# Nanobody design review: the FlgA C-terminal domain-containing protein of Spiribacter

Target, the flagella basal body P-ring formation protein FlgA C-terminal domain-containing protein: MIARFNRSLPAALGMMLAALPVLASPPALFPVSQHLPRVVMGEEGRRLNAAGDRIYAAGLSGRTATRYLLLRPGPVLTGDRGQRLGRSSIALGEARRVTDGEPALLRIERSRREIRPGDYLLAIEPDRRVGHD

Starting nanobody, numbered sequentially along the chain: EVQLVESGGGVVQPGGSLRLSCVASRITYRILDMAWYRQTPGNQRDWLATISILGSTVYADSVKGRFTVSRDNAKNTVYLQMNSLRPEDTALYYCRDLQNNYWGQGTLVTVSS

A model of the two together, with the target as the first chain:
């Protein structure tokens, strides 16, 4: 399936107007909360991480969840009749928090693709965050 | 192999409501981005709505305002709340996993007096 995001903006508005004010920015490729936790790097500075490896993540301080899905933005999905179905998500694996702290340390329990700095974490269980600055 | 399982279909009168559910057949399969479709005899499946793992939603114009897709990630379940149902909504309803293109067998919704 070929991903596209051209339907949400008129072609005349959405094209090359990126040289103009930020207010005309293209639609987000992945609806990302600025508060989502993110991988900083692997233990020992490792950039490519897999099941069994430990990784550091920012944004977990004060959260109660221990199990996290590792995610990366994927392509925009288009239906058979050209409908925009939304931005896909790529599941990279799952991790479990080993120690608290900022950054927190987690162990990757399962991976389908290498985990890299910048990848997102999403709690698999109910979660509560204390504060948000 | 993972199979999706829809439930909650049934017979309702016009103006009624139903809530459909979609789960995976394997408890270890995490449902990510999911879409609802429906199909009437002799026609292709029509896309209705999509929900991402993060909860963002997109709707087809034909159901916007009447149908609401939602999810409970702790239960690994996606829902379709259908309100103000019409006879034209009578169809077999499917959920579709957009990651791996898995489909369910469908759940029948019949809207008639």
């Amino acid at each position: 399936m070929i991903a596209r995001f051209n339907r949400s903006l008129p072609a005349a508005l959405g094209m090359m107007l990126a040289a103009l004010p930020v207010l005309a920015s293209p639609p987000a490729l992945f609806p990302v909360s600025q508060h989502l936790p993110r991988v900083v790097m692997g233990e020992e500075g490792r950039r490519l991480n897999a099941a069994g490896d430990r990784i550091y993540a920012a944004g977990l301080s004060g959260r109660t969840a221990t199990r996290y899905l590792l995610l990366r933005p994927g392509p925009v999905l288009t239906g058979d009749r050209g409908q925009r179905l939304g931005r896909s998500s790529i599941a990279l694996g799952e991790a479990r928090r080993v120690t608290d702290g900022e950054p927190a340390l987690l162990r990757i329990e399962r991976s389908r693709r290498e985990i890299r700095p910048g990848d997102y974490l999403l709690a698999i269980e109910p979660d509560r965050r204390v504060g948000h600055d | 192999e993972v199979q999706l399982v829809e439930s909650g279909g049934g017979v309702v009168q016009p103006g009624g409501s139903l809530r459909l559910s979609c789960v995976a057949s394997r408890i270890t399969y995490r449902i990510l981005d999911m879409a609802w479709y429906r199909q009437t005899p002799g026609n292709q499946r029509d896309w209705l709505a999509t929900i991402s793992i993060l909860g963002s939603t997109v709707y087809a114009d034909s159901v916007k305002g009447r149908f609401t897709v939602s999810r409970d990630n702790a239960k690994n379940t996606v829902y379709l709340q259908m309100n103000s149902l019409r006879p034209e909504d009578t169809a077999l309803y499917y959920c579709r996993d957009l990651q791996n293109n898995y489909w369910g067998q469908g759940t029948l919704v019949t809207v008639s007096s």

All structures and binding effects described here are computed, and none has been measured.

## p.Asp33Glu

The binder's Asp33, in CDR1, rests against target Ser88 and Ser89 and hydrogen-bonds to the backbone and side chain of Ser89. The predicted effect of swapping it for glutamate is a severe impairment.

The candidate has no reliable pose, so its contacts cannot be read. Glutamate keeps the charge but adds a methylene, which probably pushes the carboxylate out of register with the target strand. Asp33 stays.

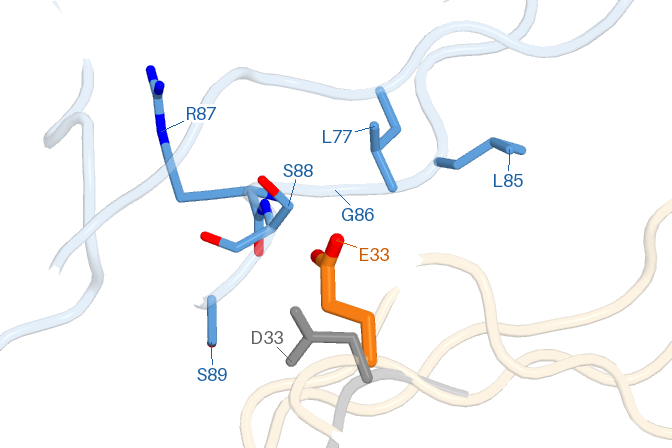
The p.Asp33Glu swap overlaid on the working design's pose, with the old side chain in gray, the new one in orange and target residues, including Ser88 and Ser89, in blue. The close-ups each come from a single predicted structure, whose polar contacts are dashed; a bond that most other predictions lack is treated as absent in the text.

## p.Asn100Arg

Asn100, in the binder's CDR3, makes no lasting contact with the target. With the working design as the baseline, arginine leaves predicted affinity about level.

Arg100 finds no steady partner either, which suggests that the position contributes little. The binder's Gln99 gains a hydrogen bond to the backbone of target Ser89, with no evident benefit. The swap is not kept.

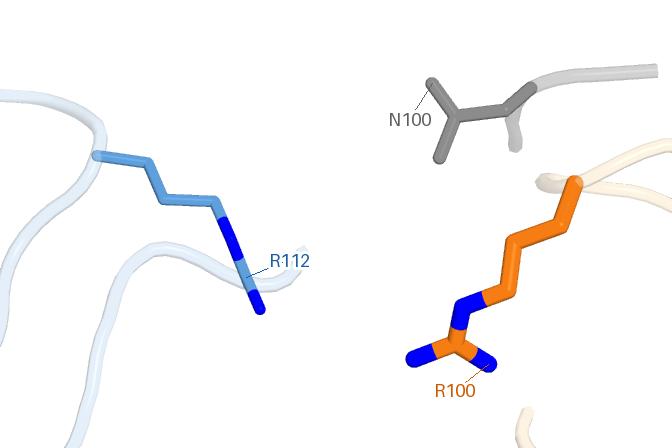
The p.Asn100Arg swap, shown with target Arg112.

## p.Leu54Tyr

The binder's Leu54, in CDR2, sits against target Phe30, Leu36 and Leu122. The computed verdict on the tyrosine candidate is a greatly impaired binder.

No dependable pose emerges. A rigid ring tipped with a hydroxyl may be too long and too polar for this hydrophobic patch. The working design keeps leucine.

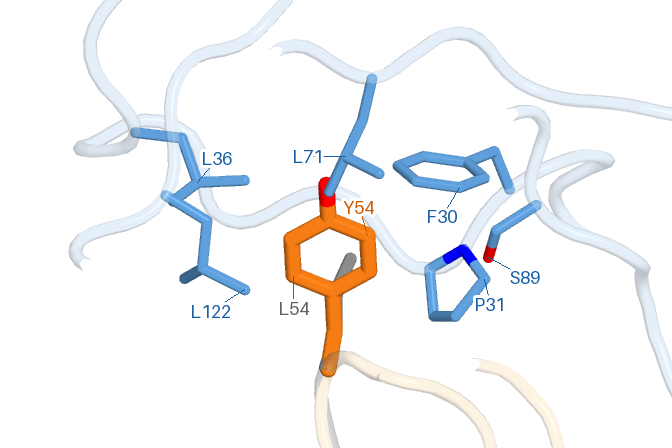
The p.Leu54Tyr swap overlaid on the working design's pose, near target Phe30, Leu36, Leu71 and Leu122.

## p.Val58Arg

Val58, in the binder's CDR2, only grazes target Arg84 and Leu85. With arginine here, modelled engagement falls far below that of the working design.

The candidate cannot be placed on the target with confidence. Arginine's length could crowd the site, and its charge could be repelled by target Arg84. The swap is dropped.

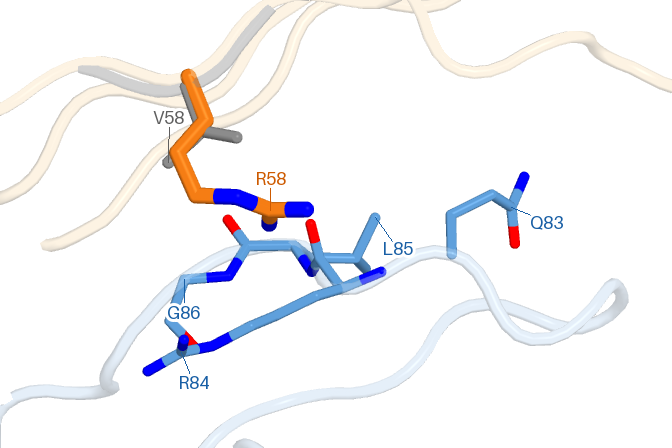
The p.Val58Arg swap overlaid on the working design's pose, beside target Gln83, Arg84, Leu85 and Gly86.

## p.Gln99Glu

The binder's Gln99, in CDR3, lightly brushes target Ser89 and Ala91. Applied to the working design, glutamate is predicted to disfavor binding strongly.

The pose is too uncertain to interpret. The side chains are nearly the same shape, so the likely cost is the new negative charge or the loss of the amide's hydrogen-bond donor. Gln99 stays.

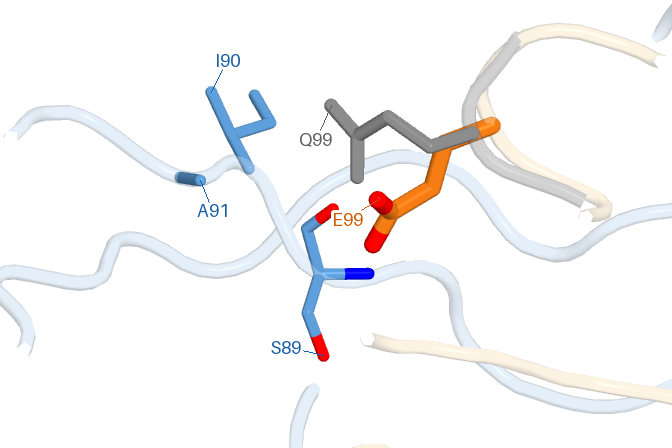
The p.Gln99Glu swap overlaid on the working design's pose, beside target Ser89, Ile90 and Ala91.

## p.Ser56Asn

Ser56, in the binder's CDR2, lies against target Pro31. With asparagine in its place, engagement is expected to remain essentially unchanged.

Asn56 contacts target Leu29 instead and hydrogen-bonds to the backbone of Ala28 and Leu29. These bonds may merely replace ones that the same groups would make with water. The working design keeps serine.

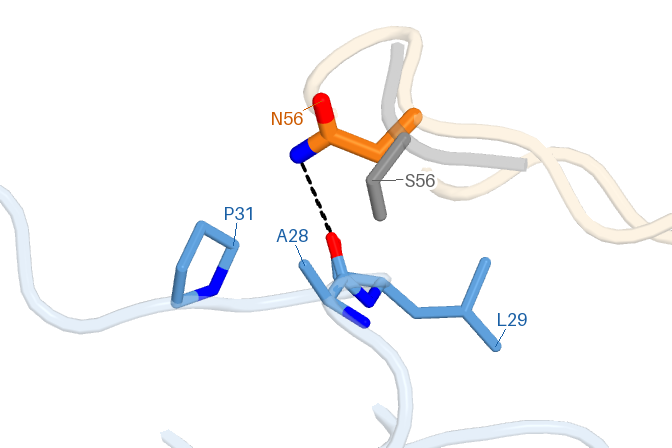
The p.Ser56Asn swap, shown with target Ala28, Leu29 and Pro31.

## p.Thr50Val

The binder's Thr50, in CDR2, hydrogen-bonds to the backbone of target Leu85. The swap to valine is a probable impairment.

Val50 touches Leu85 but has no hydroxyl to bond with. The pose shifts, and the binder's Asp33 loses its packing against target Ser89. New links do not compensate: a salt bridge from binder Arg30 to target Glu94 and a hydrogen bond from binder Gln99 to the Ser89 backbone. Since valine and threonine are so alike in shape, the hydroxyl is probably what matters. Thr50 stays.

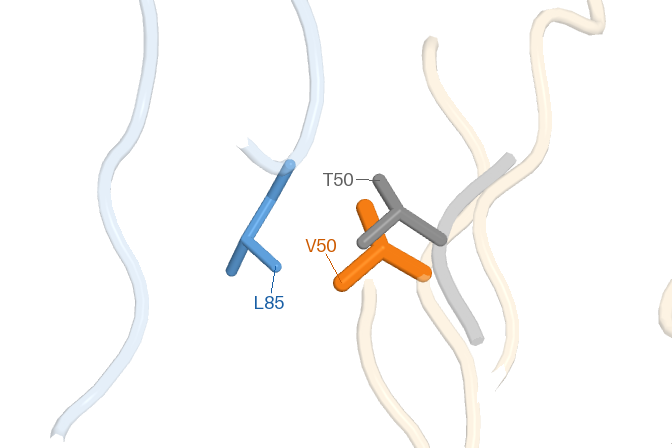
The p.Thr50Val swap, shown with target Leu85.

## p.Gln99Met

This candidate replaces the binder's Gln99, with its faint contact to target Ser89 and Ala91, by methionine. Predicted affinity drops below the working design's.

Met99 leans on target Pro75 and Ser88 in an altered pose, where binder Arg30 pairs with target Glu94 and binder Val58 meets target Pro27. The added contacts do not explain the decline. Both methionine and glutamate lack glutamine's amide, so that group may be what suits the site. The swap is not kept.

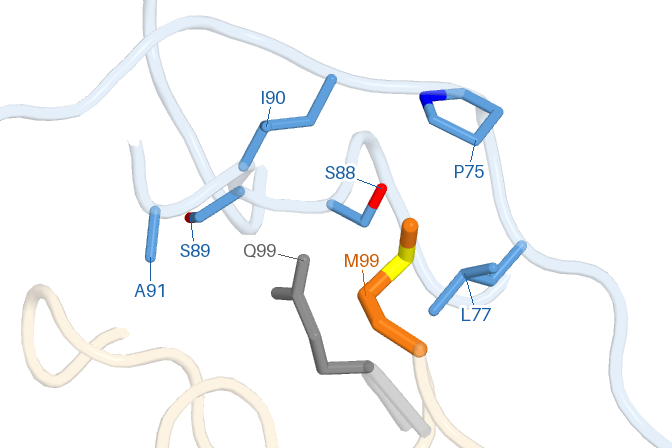
The p.Gln99Met swap, shown with target Pro75, Ser88, Ser89 and Ala91.

## p.Ile53Gln

Ile53, in the binder's CDR2, nestles among target Leu69, Leu71 and Leu122. The glutamine candidate is predicted to be a much poorer binder.

It yields no trustworthy pose. A cluster of leucine side chains offers an amide no hydrogen-bond partners, so burying one there is probably costly. Ile53 stays.

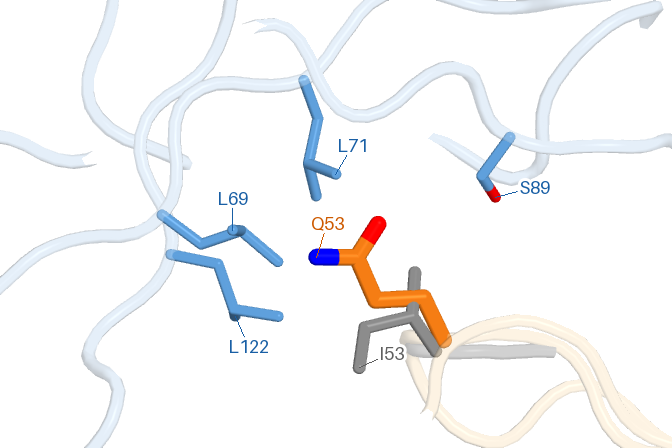
The p.Ile53Gln swap overlaid on the working design's pose, among target Leu69, Leu71 and Leu122.

## p.Val58Tyr

Here tyrosine replaces the binder's Val58, which skims target Arg84 and Leu85. Computed engagement is reduced relative to the working design.

Tyr58 lies against target Gly86, and the binder moves. Together with the arginine result, this suggests that large side chains fit poorly here, whether charged or not. The swap is dropped.

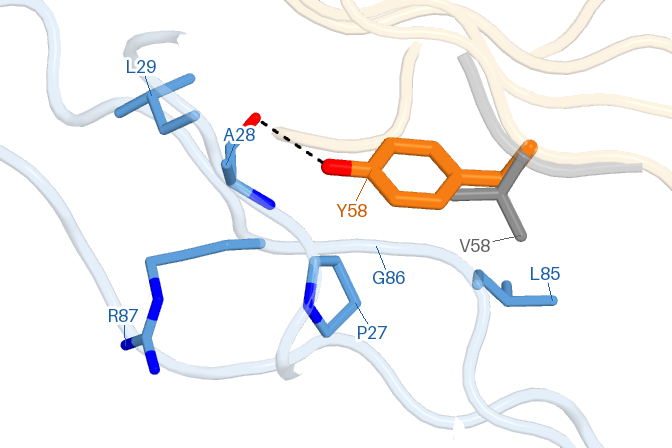
The p.Val58Tyr swap, with the earlier binder overlaid on the new pose, near target Leu85, Gly86 and Arg87.

## p.Leu32Gln

The binder's Leu32, in CDR1, touches target Ala91. The swap to glutamine is roughly binding-neutral in the prediction.

Gln32 holds no steady contact, and the pose adjusts. Binder Leu54 trades target Phe30 and Leu122 for Leu71, while binder Ile53 reaches target Ser89 and binder Val58 settles on target Leu85. Either the Ala91 contact is worth little or the rearrangement offsets its loss. The working design keeps leucine.

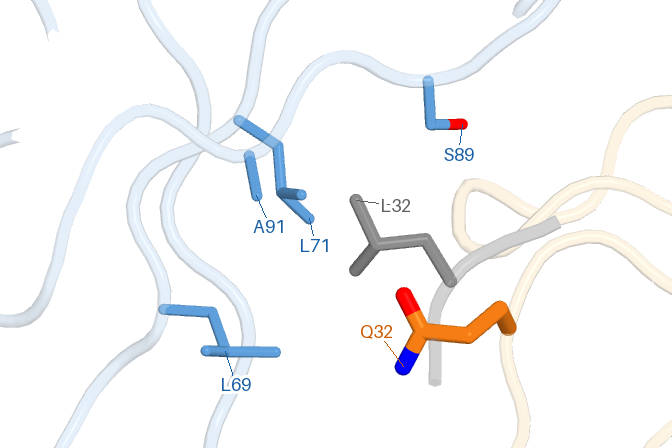
The p.Leu32Gln swap, shown with target Leu69, Leu71, Ser89 and Ala91.

## p.Ser56Leu

Leucine replaces the binder's Ser56, the residue that rests on target Pro31. Modelled engagement weakens.

Leu56 contacts target Leu29 in a shifted pose, and binder Val58 closes on target Leu85. Asparagine also reaches Leu29 but carries no penalty, so the position may prefer a polar side chain, perhaps because it stays partly in water. Ser56 stays.

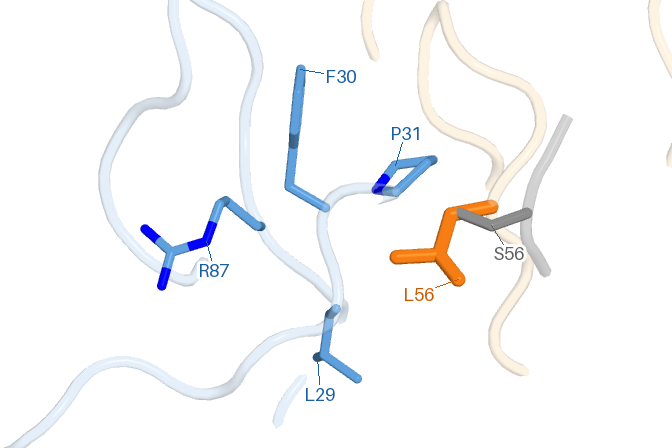
The p.Ser56Leu swap, shown with target Leu29, Phe30 and Pro31.

## p.Val58Asn

The binder's Val58, in marginal contact with target Arg84 and Leu85, becomes asparagine. The computed outcome is an improvement.

Asn58 fits against target Leu85 and Gly86, and the pose changes. Binder Leu54 leaves target Phe30 and Leu36 and gains Leu71 and Tyr120, while binder Leu32 loses target Ala91. No hydrogen bond appears for Asn58, and tyrosine also reaches Gly86, so that contact alone cannot explain the gain. A compact polar side chain probably lets CDR2 seat in a way that bulkier ones prevent. This candidate becomes the working design.

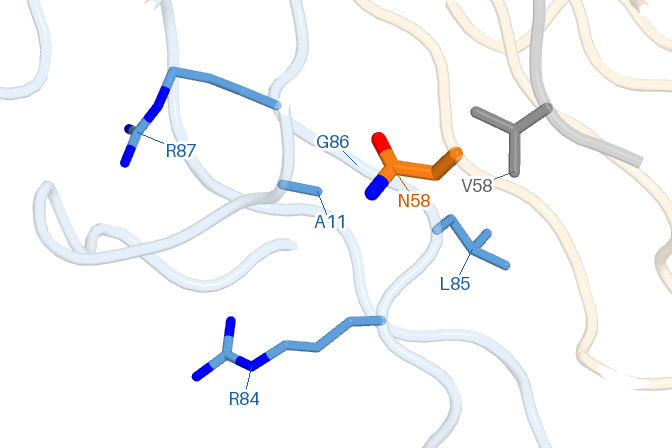
The p.Val58Asn swap, shown with target Arg84, Leu85, Gly86 and Arg87.

## p.Arg30Pro

In the working design, which now carries Asn58, the binder's Arg30 in CDR1 makes only slight contact with target Leu69. Against this baseline, proline raises predicted affinity.

Pro30 sits on target Leu122, the pose shifts, and the binder's neighboring Tyr29 comes to rest on target Leu69. A small nonpolar ring plausibly suits this leucine-rich surface better than a long charged chain, and it may also stiffen the loop. The swap joins Asn58 in the working design.

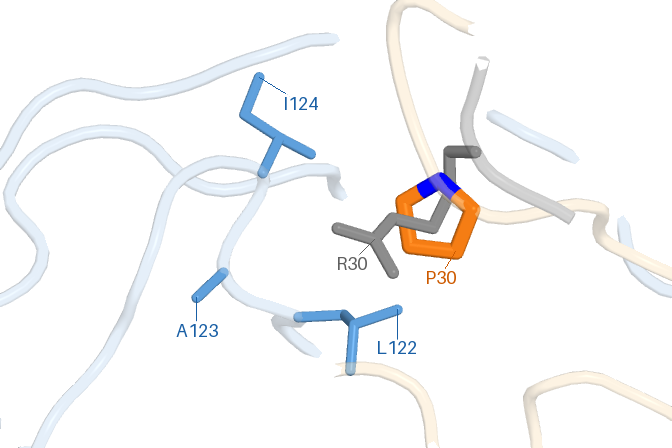
The p.Arg30Pro swap, with the earlier binder overlaid on the new pose, near target Leu122, Ala123 and Ile124.

## p.Ser56Glu

In the current pose, the binder's Ser56 just brushes target Arg87. The glutamate candidate is predicted to be an equivalent binder.

The pose moves, but Glu56 likewise only grazes Arg87 and forms no salt bridge, despite the opposite charges. This fits a partly exposed position that tolerates polar residues without profiting from them. The swap is not kept.

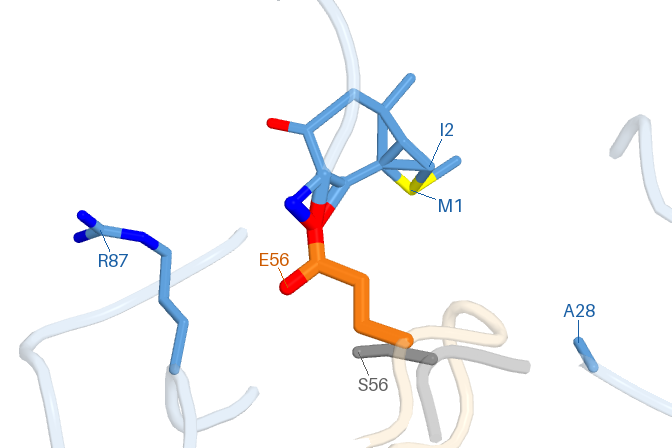
The p.Ser56Glu swap, shown with target Ala28 and Arg87.

## The design with p.Arg30Pro and p.Val58Asn

The best design overall carries p.Val58Asn and p.Arg30Pro. It is predicted to bind far better than the starting nanobody, although confidence in its modelled interface is only moderate.

Final sequence: EVQLVESGGGVVQPGGSLRLSCVASRITYPILDMAWYRQTPGNQRDWLATISILGSTNYADSVKGRFTVSRDNAKNTVYLQMNSLRPEDTALYYCRDLQNNYWGQGTLVTVSS

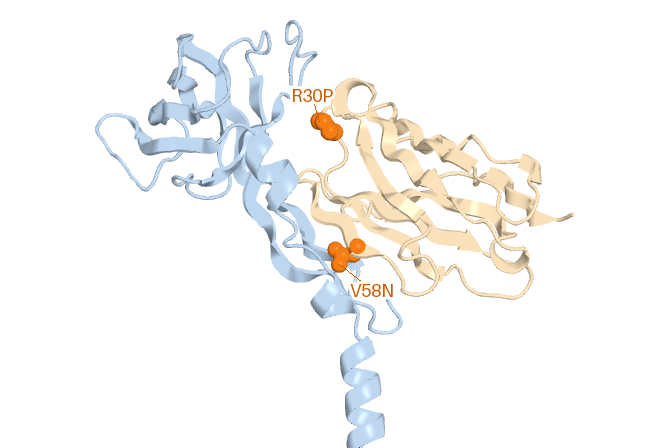
The whole final complex, with the target in pale blue, the binder in pale orange and the side chains that differ from the start as orange spheres.

## What this target wants from a binder

The predictions favor nonpolar side chains over the target's leucine-rich strands. Binder Ile53 covers target Leu71 and Leu122, and binder Leu54 covers target Leu71, Pro73 and Tyr120. From CDR1, Pro30 meets target Leu122, while Tyr29 lies on target Leu69 and Ile124.

Along the target's Leu85 to Ser89 strand, they favor short polar side chains. Binder Asp33 hydrogen-bonds to Ser89, Thr50 offers its hydroxyl to the Leu85 backbone, and Asn58 fits against Leu85 and Gly86. Glutamine is preferred at binder position 99, which in the final model bonds to the Ser89 backbone.

Other modelled contacts are untested by any swap. In the binder's framework, Asp46 forms a salt bridge and Gln44 a hydrogen bond with target Arg81, and Trp47 rests on target Gln83 and Leu85. Binder Leu98 in CDR3 touches target Leu77.

On the binder, the predictions argue against lengthening Asp33, removing the Thr50 hydroxyl, making position 53 polar or enlarging Leu54 to tyrosine. They also disfavor bulky residues at 58, glutamate or methionine at 99, and leucine at 56. Positions 32, 56 and 100 accept the polar swaps tried, but with no predicted gain.